# Antibody Fv variants against UPF0325 protein HCH_00487

The binder covers a patch of strands and an adjoining loop on HCH_00487, a UPF0325 protein from Hahella chejuensis. All structures and binding effects here are computed rather than measured.

Target sequence: MTDHLKHIGVADPQRIEKYTLRTEAENDILKIYYKKEKGDLFHRSLKVKFPRLQKQLLVDSGGAKRYENTSEIAPNLLHVLDELDKITSKETEQVDVKEKILKDLRHLERVVNNKIKEIERDLDKLSSR

Starting Fv: VH: EVQLVQSGAEVKKPGASVKVSCKASGYTFTGYEMHWVRQAPGQGLEWIGGIDPKDGNTVYRRKFQGRVTMTADTSTSTVYMELSSLRSEDTAVYYCARYDSDTNSLVWGQGTLVTVSS VL: DVQVTQSPSSLSASVGDRVTITCRSSQSFDDGNANGLLSWYLHKPGKAPQLLIYEVDNLESGVPDRFSGSGSGTDFTLTISSLQPEDFATYYCMQIFQNPLTFGQGTKVEIK

Structure prediction before any mutation:
């Protein structure tokens, strides 16, 4: 069943080709990639952000109770991932692992480069006296 | 670093054809679609069409259907756009642009000026 | 076809000004959470268009943080918090929600 996928805006789950999941700060970022439509060149994708749930976790036992904040994956994301895995299981096994790894590395490179540029600007401000 | 290097400026007569090249480097050529966009003098940006280098599949904007042909040469990592039956209104800067589905955005070549005059 | 309309078509501003440019689409991109189908480009004569913002609100690597994007549904905004001399250019939004790809008509930012 694809009820959770339809709830997040996937009107036609049969169009799904693959998905990726990453965590940024307190959000899990799901990226769903669609098969090309007839007469369409683009491999369009849907991005959905799932904020992590903030929970208090009991860290002491016995009579002295103490709680610490933790962040957990949203339950609806877990259901969405289960539906996605069922849809993409045989397609995922046939995906070119080299191509997937290269795309993930390029994304990481973009994130790292943004941070490096920020640091370089900050260092330049320190030396501009 | 992604680089798209286009062929040089062209001057053509009405009725002729022009073929612009776009050589890609710094990425896996067959992993990304290549699009063409033009800008006529004093005008905005206009999408012409695109090609998937992996299989050669093309999509053209309706107004260019029948006049434009896009091809890809994977051995040289080069995409070509040919526009036939040129008119003076085809005078424009033609850009190739790589589409990235991870960001839903374009990385552009430097542009090629095509001038169509008598 | 999805049309995107920019506002204003042109503006005059001074260095240091806050500049806001809007892009309105003829259809909602709000297909659930599919807000990532709009990008912003800077274009100067004789140069390639430069990506500023991708997927509505993500700053491209190497682009100064005075640029920011926001929006959802049909309304999207590019903001320059403090205009710099190199920012005088024409700005375009682009949608890829459906073919054909369409660009806003452009917003020319000029020196007051």

Binder residues carry H: for the heavy chain or L: for the light chain, and target residues have no prefix. Numbering runs sequentially along each chain. Each variant is built on, and compared with, the best design so far.

## E to Q at L:55, S to H at L:61

Engineered into the starting design, E to Q at position L:55 and S to H at position L:61 leave predicted binding about the same. Neither design has a reliable pose, so contacts cannot explain these CDR-L2 edits. Neither edit is kept.

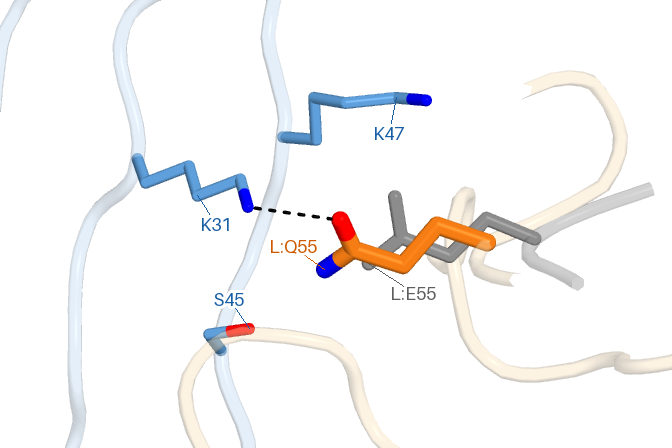
E to Q at L:55 with K31, S45 and K47, showing the old side chain in gray, the new in orange and target residues in blue. Dashes in these pictures mark polar contacts in a single prediction; only those that persist from model to model count as bonds in the text.

## E to M at H:33

Should the binder carry E to M at position H:33, its affinity is predicted to rise. The binder previously had no dependable placement, and now this CDR-H1 methionine rests against K36 and L41. Removing a charge beside the hydrophobic L41 may be what helps. The edit is carried forward.

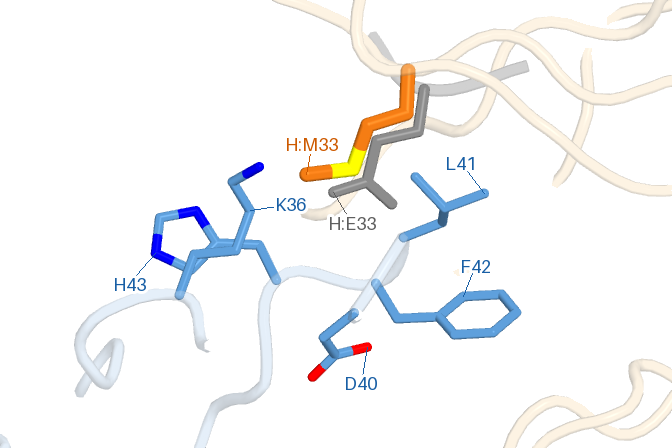
E to M at H:33, with target residues K36, L41 and F42.

## S to E at H:101, D to E at H:102, A to G at L:34

Introduced together, S to E at position H:101, D to E at position H:102 and A to G at position L:34 produce a predicted gain in binding. In CDR-H3, H:101 keeps its H43 contact and adds a salt bridge to K18, hydrogen bonds to H43, and packing against Y33 and F42. H:102 keeps its bonds to K31 and Y33 and now reaches T20 and R22.

The longer acidic side chains plausibly suit these basic strands. However, the pose shifts and CDR-L1 gains bonds to K31 and K47 on either side of the new glycine, so no single edit gets the credit. All three are kept.

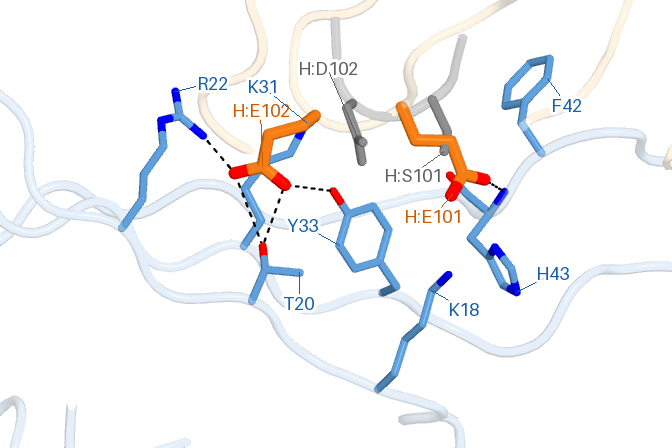
S to E at H:101 and D to E at H:102, with target residues K18, T20, R22, Y33 and H43.

## Y to L at H:99, E to V at H:101, D to T at L:31

The prediction for Y to L at position H:99, E to V at position H:101 and D to T at position L:31 is strongly affinity-reducing. Beforehand, H:Y99 lies against F42, H:E101 pairs with K18 and L:D31 grazes S45. Afterward the binder cannot be placed reliably, which leaves the cause unresolved. The edits are dropped.

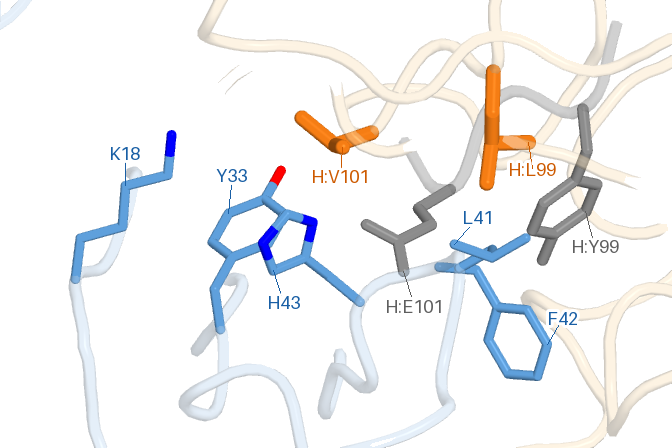
E to V at H:101 and Y to L at H:99, with target residues K18, Y33, F42 and H43.

## N to L at L:99

Modelling places N to L at position L:99 above the best design so far. The CDR-L3 asparagine hardly reaches F42, whereas leucine contacts both L41 and F42. H:H35 and L:L101 also gain contact with this pair, suggesting a better nonpolar enclosure around it. The edit is kept.

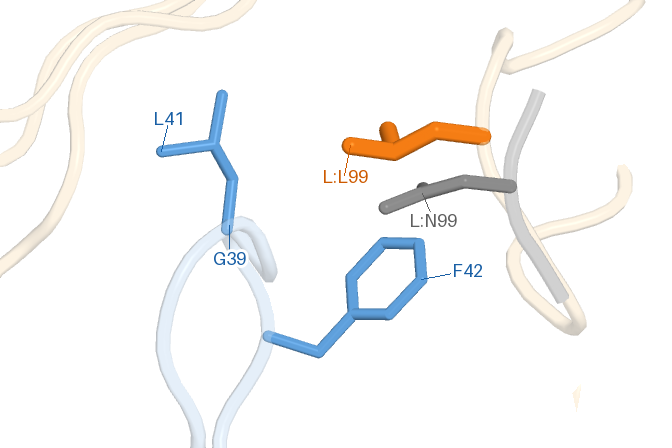
N to L at L:99, with target residues G39, L41 and F42.

## N to P at H:104, N to D at L:33, I to G at L:96

Given N to P at position H:104, N to D at position L:33 and I to G at position L:96, predicted binding drops sharply. The pose shifts, L:33 loses L46 and its backbone bond to K47, and L:96 nearly loses F42. Glycine removes a nonpolar side chain and proline may strain CDR-H3, but their effects are not separated. None is kept.

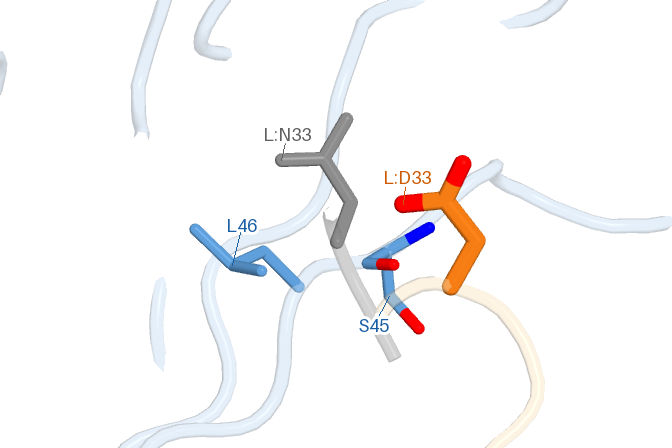
N to D at L:33, with target residues S45 and L46.

## T to R at H:103

Engineered into CDR-H3, T to R at position H:103 preserves predicted binding. Threonine only brushes K31 and arginine finds no lasting partner, so this side chain seems to contribute little. The edit is dropped.

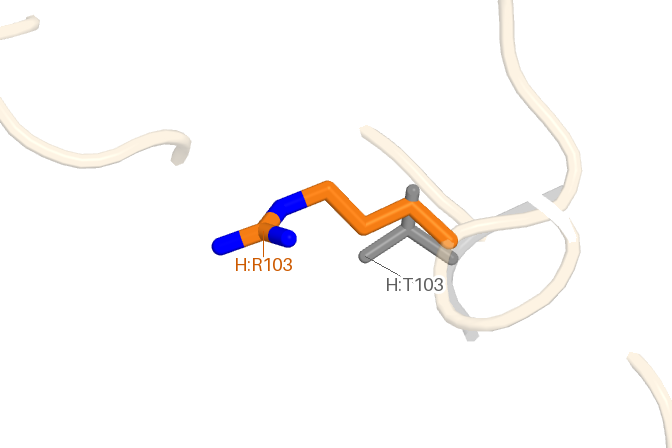
T to R at H:103, with no target residue near enough to draw.

## E to D at H:101, N to D at L:33, F to L at L:97

Should the binder carry E to D at position H:101, N to D at position L:33 and F to L at position L:97, its affinity is expected to hold steady. H:D101 still pairs with K18, and L:D33 loses L46 but keeps its backbone bond to K47. L:97 trades glancing contacts for a backbone bond to R44. Aspartate at L:33 is tolerated here, so it probably does not explain the earlier sharp drop alone. The edits are not kept.

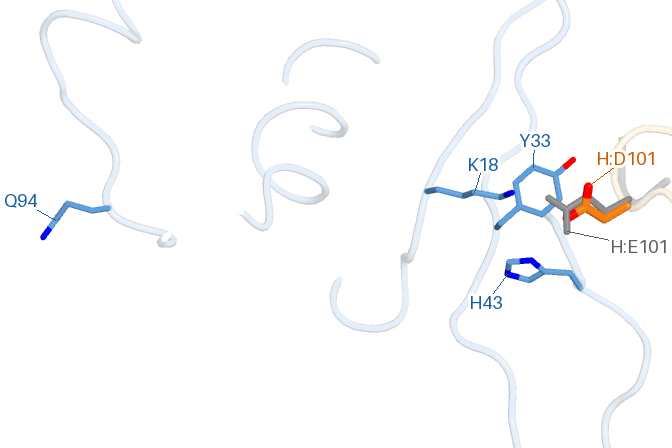
E to D at H:101, with target residues K18, Y33 and H43.

## N to Y at H:57

Introduced into CDR-H2, N to Y at position H:57 produces no net change in predicted binding. Tyrosine lies against G39 and L41, which asparagine only skims. H:H35 loses L41, possibly offsetting the gain. The edit is not kept.

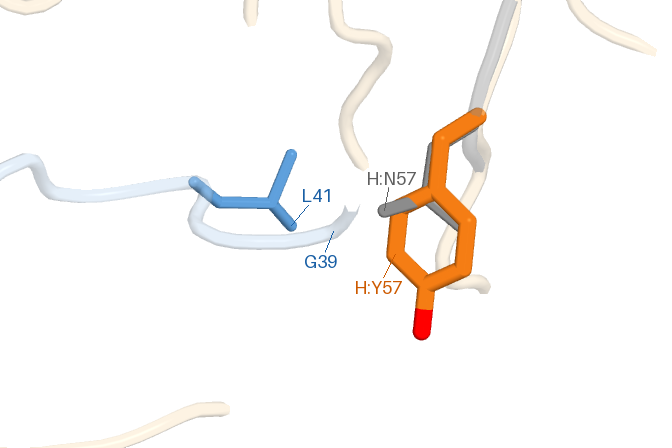
N to Y at H:57, with target residues G39 and L41 and the old binder overlaid on the new pose.

## N to S at L:58

The prediction for N to S at position L:58 is affinity-neutral. This CDR-L2 position exchanges faint contacts with R22, E24 and K47 for a hydrogen bond to E24, which may be worth little in competition with water. The edit is not kept.

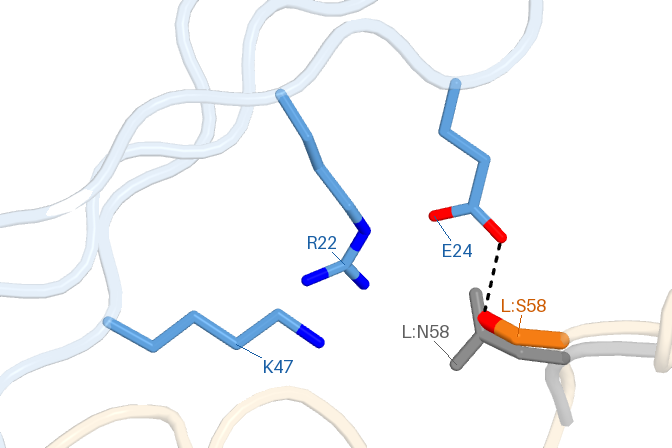
N to S at L:58, with target residues R22, E24 and K47.

## E to P at H:101, N to S at L:58

Modelling places E to P at position H:101 with N to S at position L:58 level with the best design so far. Serine again bonds to E24, while proline gives up the K18 salt bridge and the hydrogen bonds to K31, Y33 and H43. The contacts do not explain this tolerance, but the salt bridge appears dispensable. Neither edit is kept.

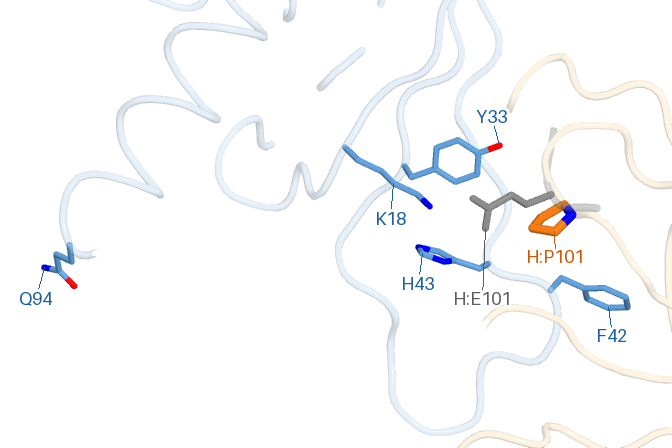
E to P at H:101, with target residues K18, Y33, F42 and H43.

## N to W at L:58

Given N to W at position L:58, predicted binding stays level. Tryptophan replaces marginal contacts with packing against E24 and I29, while L:L101 loses F42. The position seems to accept both small and large side chains. The edit is dropped.

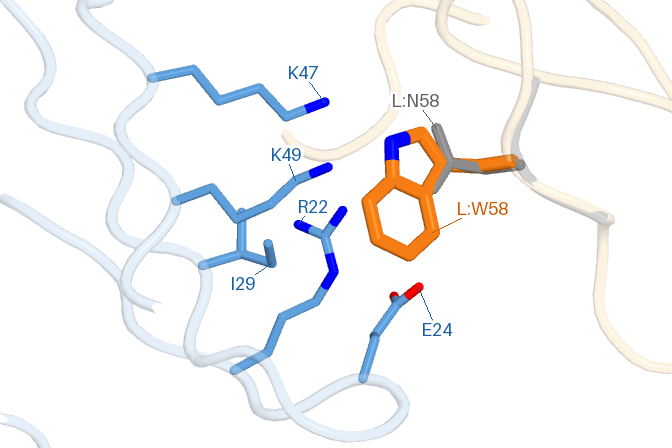
N to W at L:58, with target residues R22, E24, I29 and K47.

## M to S at H:33, N to Y at H:57, N to S at L:58, F to L at L:97

Engineered in together, M to S at position H:33, N to Y at position H:57, N to S at position L:58 and F to L at position L:97 slightly tighten predicted binding. H:S33 keeps L41 but loses K36 and F42. H:Y57 gains a bond to the G39 backbone, the L:L97 backbone bonds to R44, and L:S58 only grazes E24.

The gain cannot be assigned to one edit. Still, methionine appears unnecessary at H:33, consistent with its earlier benefit coming from charge removal. All four are kept.

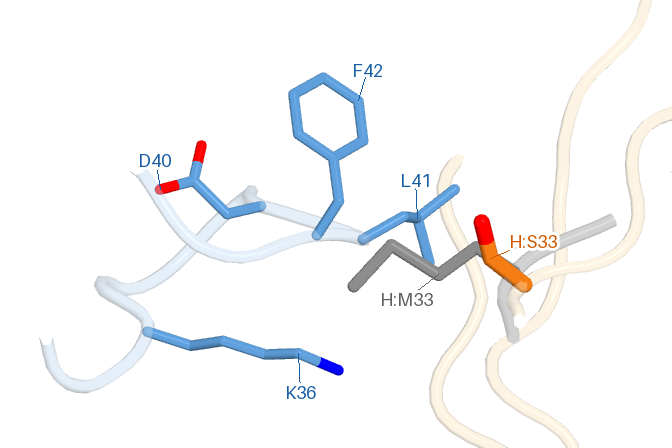
M to S at H:33, with target residues K36, L41 and F42.

## F to L at L:29, L to I at L:101

Should the binder carry F to L at position L:29 and L to I at position L:101, its affinity is predicted to rise. In CDR-L3, isoleucine meets F42 where leucine had no stable contact. L:29 has no consistent target contact either way. Closer packing around F42 is a plausible cause, though an indirect effect through CDR-L1 remains possible. Both are kept.

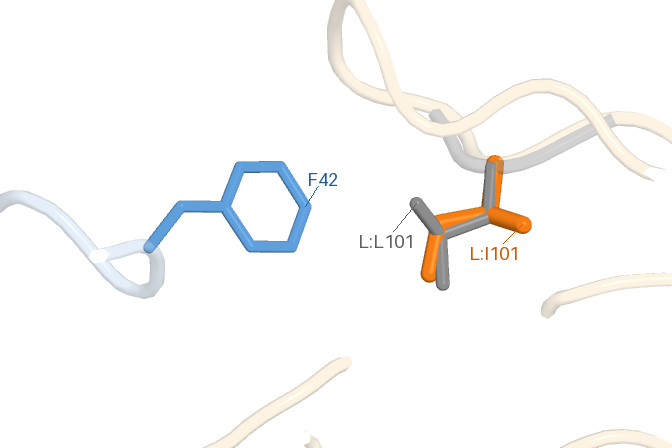
L to I at L:101, with target residue F42 and the old binder overlaid on the new pose.

## E to Y at H:101

Introduced into the best design so far, E to Y at position H:101 produces a slight loss in predicted binding. Tyrosine still contacts Y33 and H43 and bonds to E17, but forms no salt bridge. H:E102 switches to K18, giving up its bonds to T20 and R22. Since proline is tolerated at H:101, this rearrangement may matter more than the missing charge. The edit is dropped.

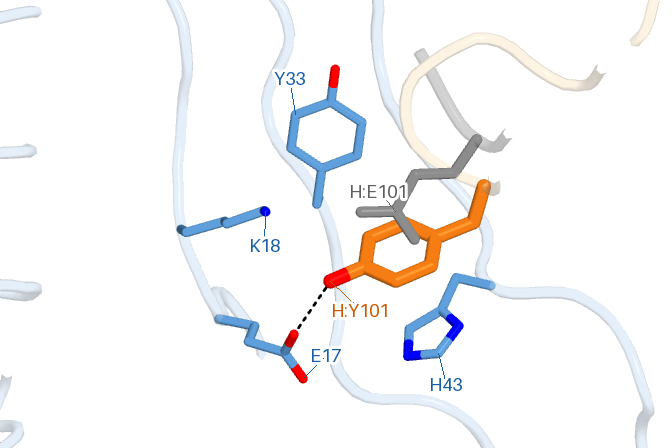
E to Y at H:101, with target residues E17, K18, Y33 and H43.

## V to Y at H:59

The prediction for V to Y at position H:59 is affinity-neutral. The CDR-H2 valine sits against L41, which tyrosine scarcely contacts. Other binder residues around L41 may cushion the change. The edit is dropped.

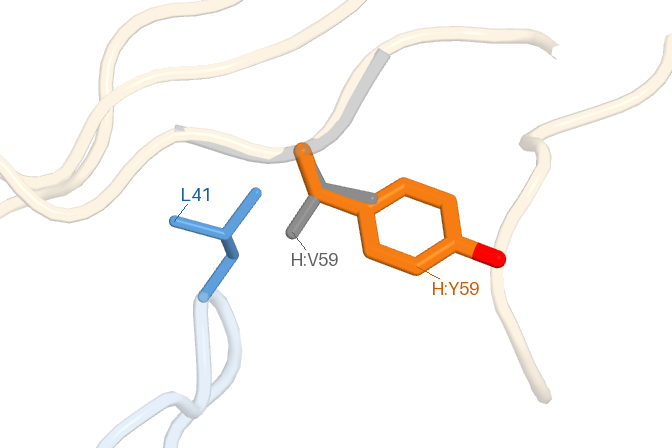
V to Y at H:59, with target residue L41.

## The combined edits

The best design overall is the variant that adds F to L at position L:29 and L to I at position L:101. It also carries H:S33, H:Y57, H:E101, H:E102, L:G34, L:S58, L:L97 and L:L99. Its predicted binding is far better than the start's, and its interface is modelled with confidence.

Final Fv: VH: EVQLVQSGAEVKKPGASVKVSCKASGYTFTGYSMHWVRQAPGQGLEWIGGIDPKDGYTVYRRKFQGRVTMTADTSTSTVYMELSSLRSEDTAVYYCARYDEETNSLVWGQGTLVTVSS VL: DVQVTQSPSSLSASVGDRVTITCRSSQSLDDGNGNGLLSWYLHKPGKAPQLLIYEVDSLESGVPDRFSGSGSGTDFTLTISSLQPEDFATYYCMQILQLPITFGQGTKVEIK

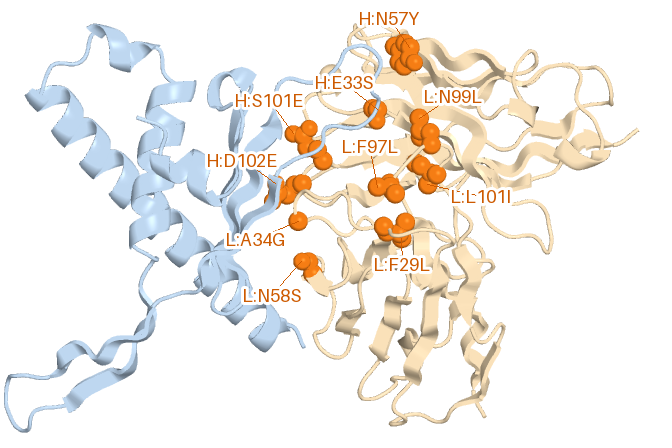
The final complex, with the target pale blue, the binder pale orange and side chains that differ from the start as orange spheres.

## What the target wants from a binder

The predictions favor a largely nonpolar enclosure for target L41 and F42. Aliphatic side chains at L:96, L:99 and L:101 surround F42 together with H:Y99 and H:H35. H:57, H:59 and an uncharged residue at H:33 cover L41.

On the basic strands, they favor acidic partners. H:E102 pairs with R22, L:E55 with K31 and K47, and H:E101 with K18, although aspartate and proline are tolerated at H:101. Hydrogen bonds involving backbone atoms tie CDR-L1 and CDR-L3 to R44, S45 and K47.

Single edits at H:57, H:59, H:103 and L:58 make little predicted difference. The predictions disfavor glutamate at H:33 and, mildly, tyrosine at H:101. Both large predicted losses involve shrinking a side chain that contacts F42, at H:99 or L:96, so such edits are best avoided, though neither is tested alone.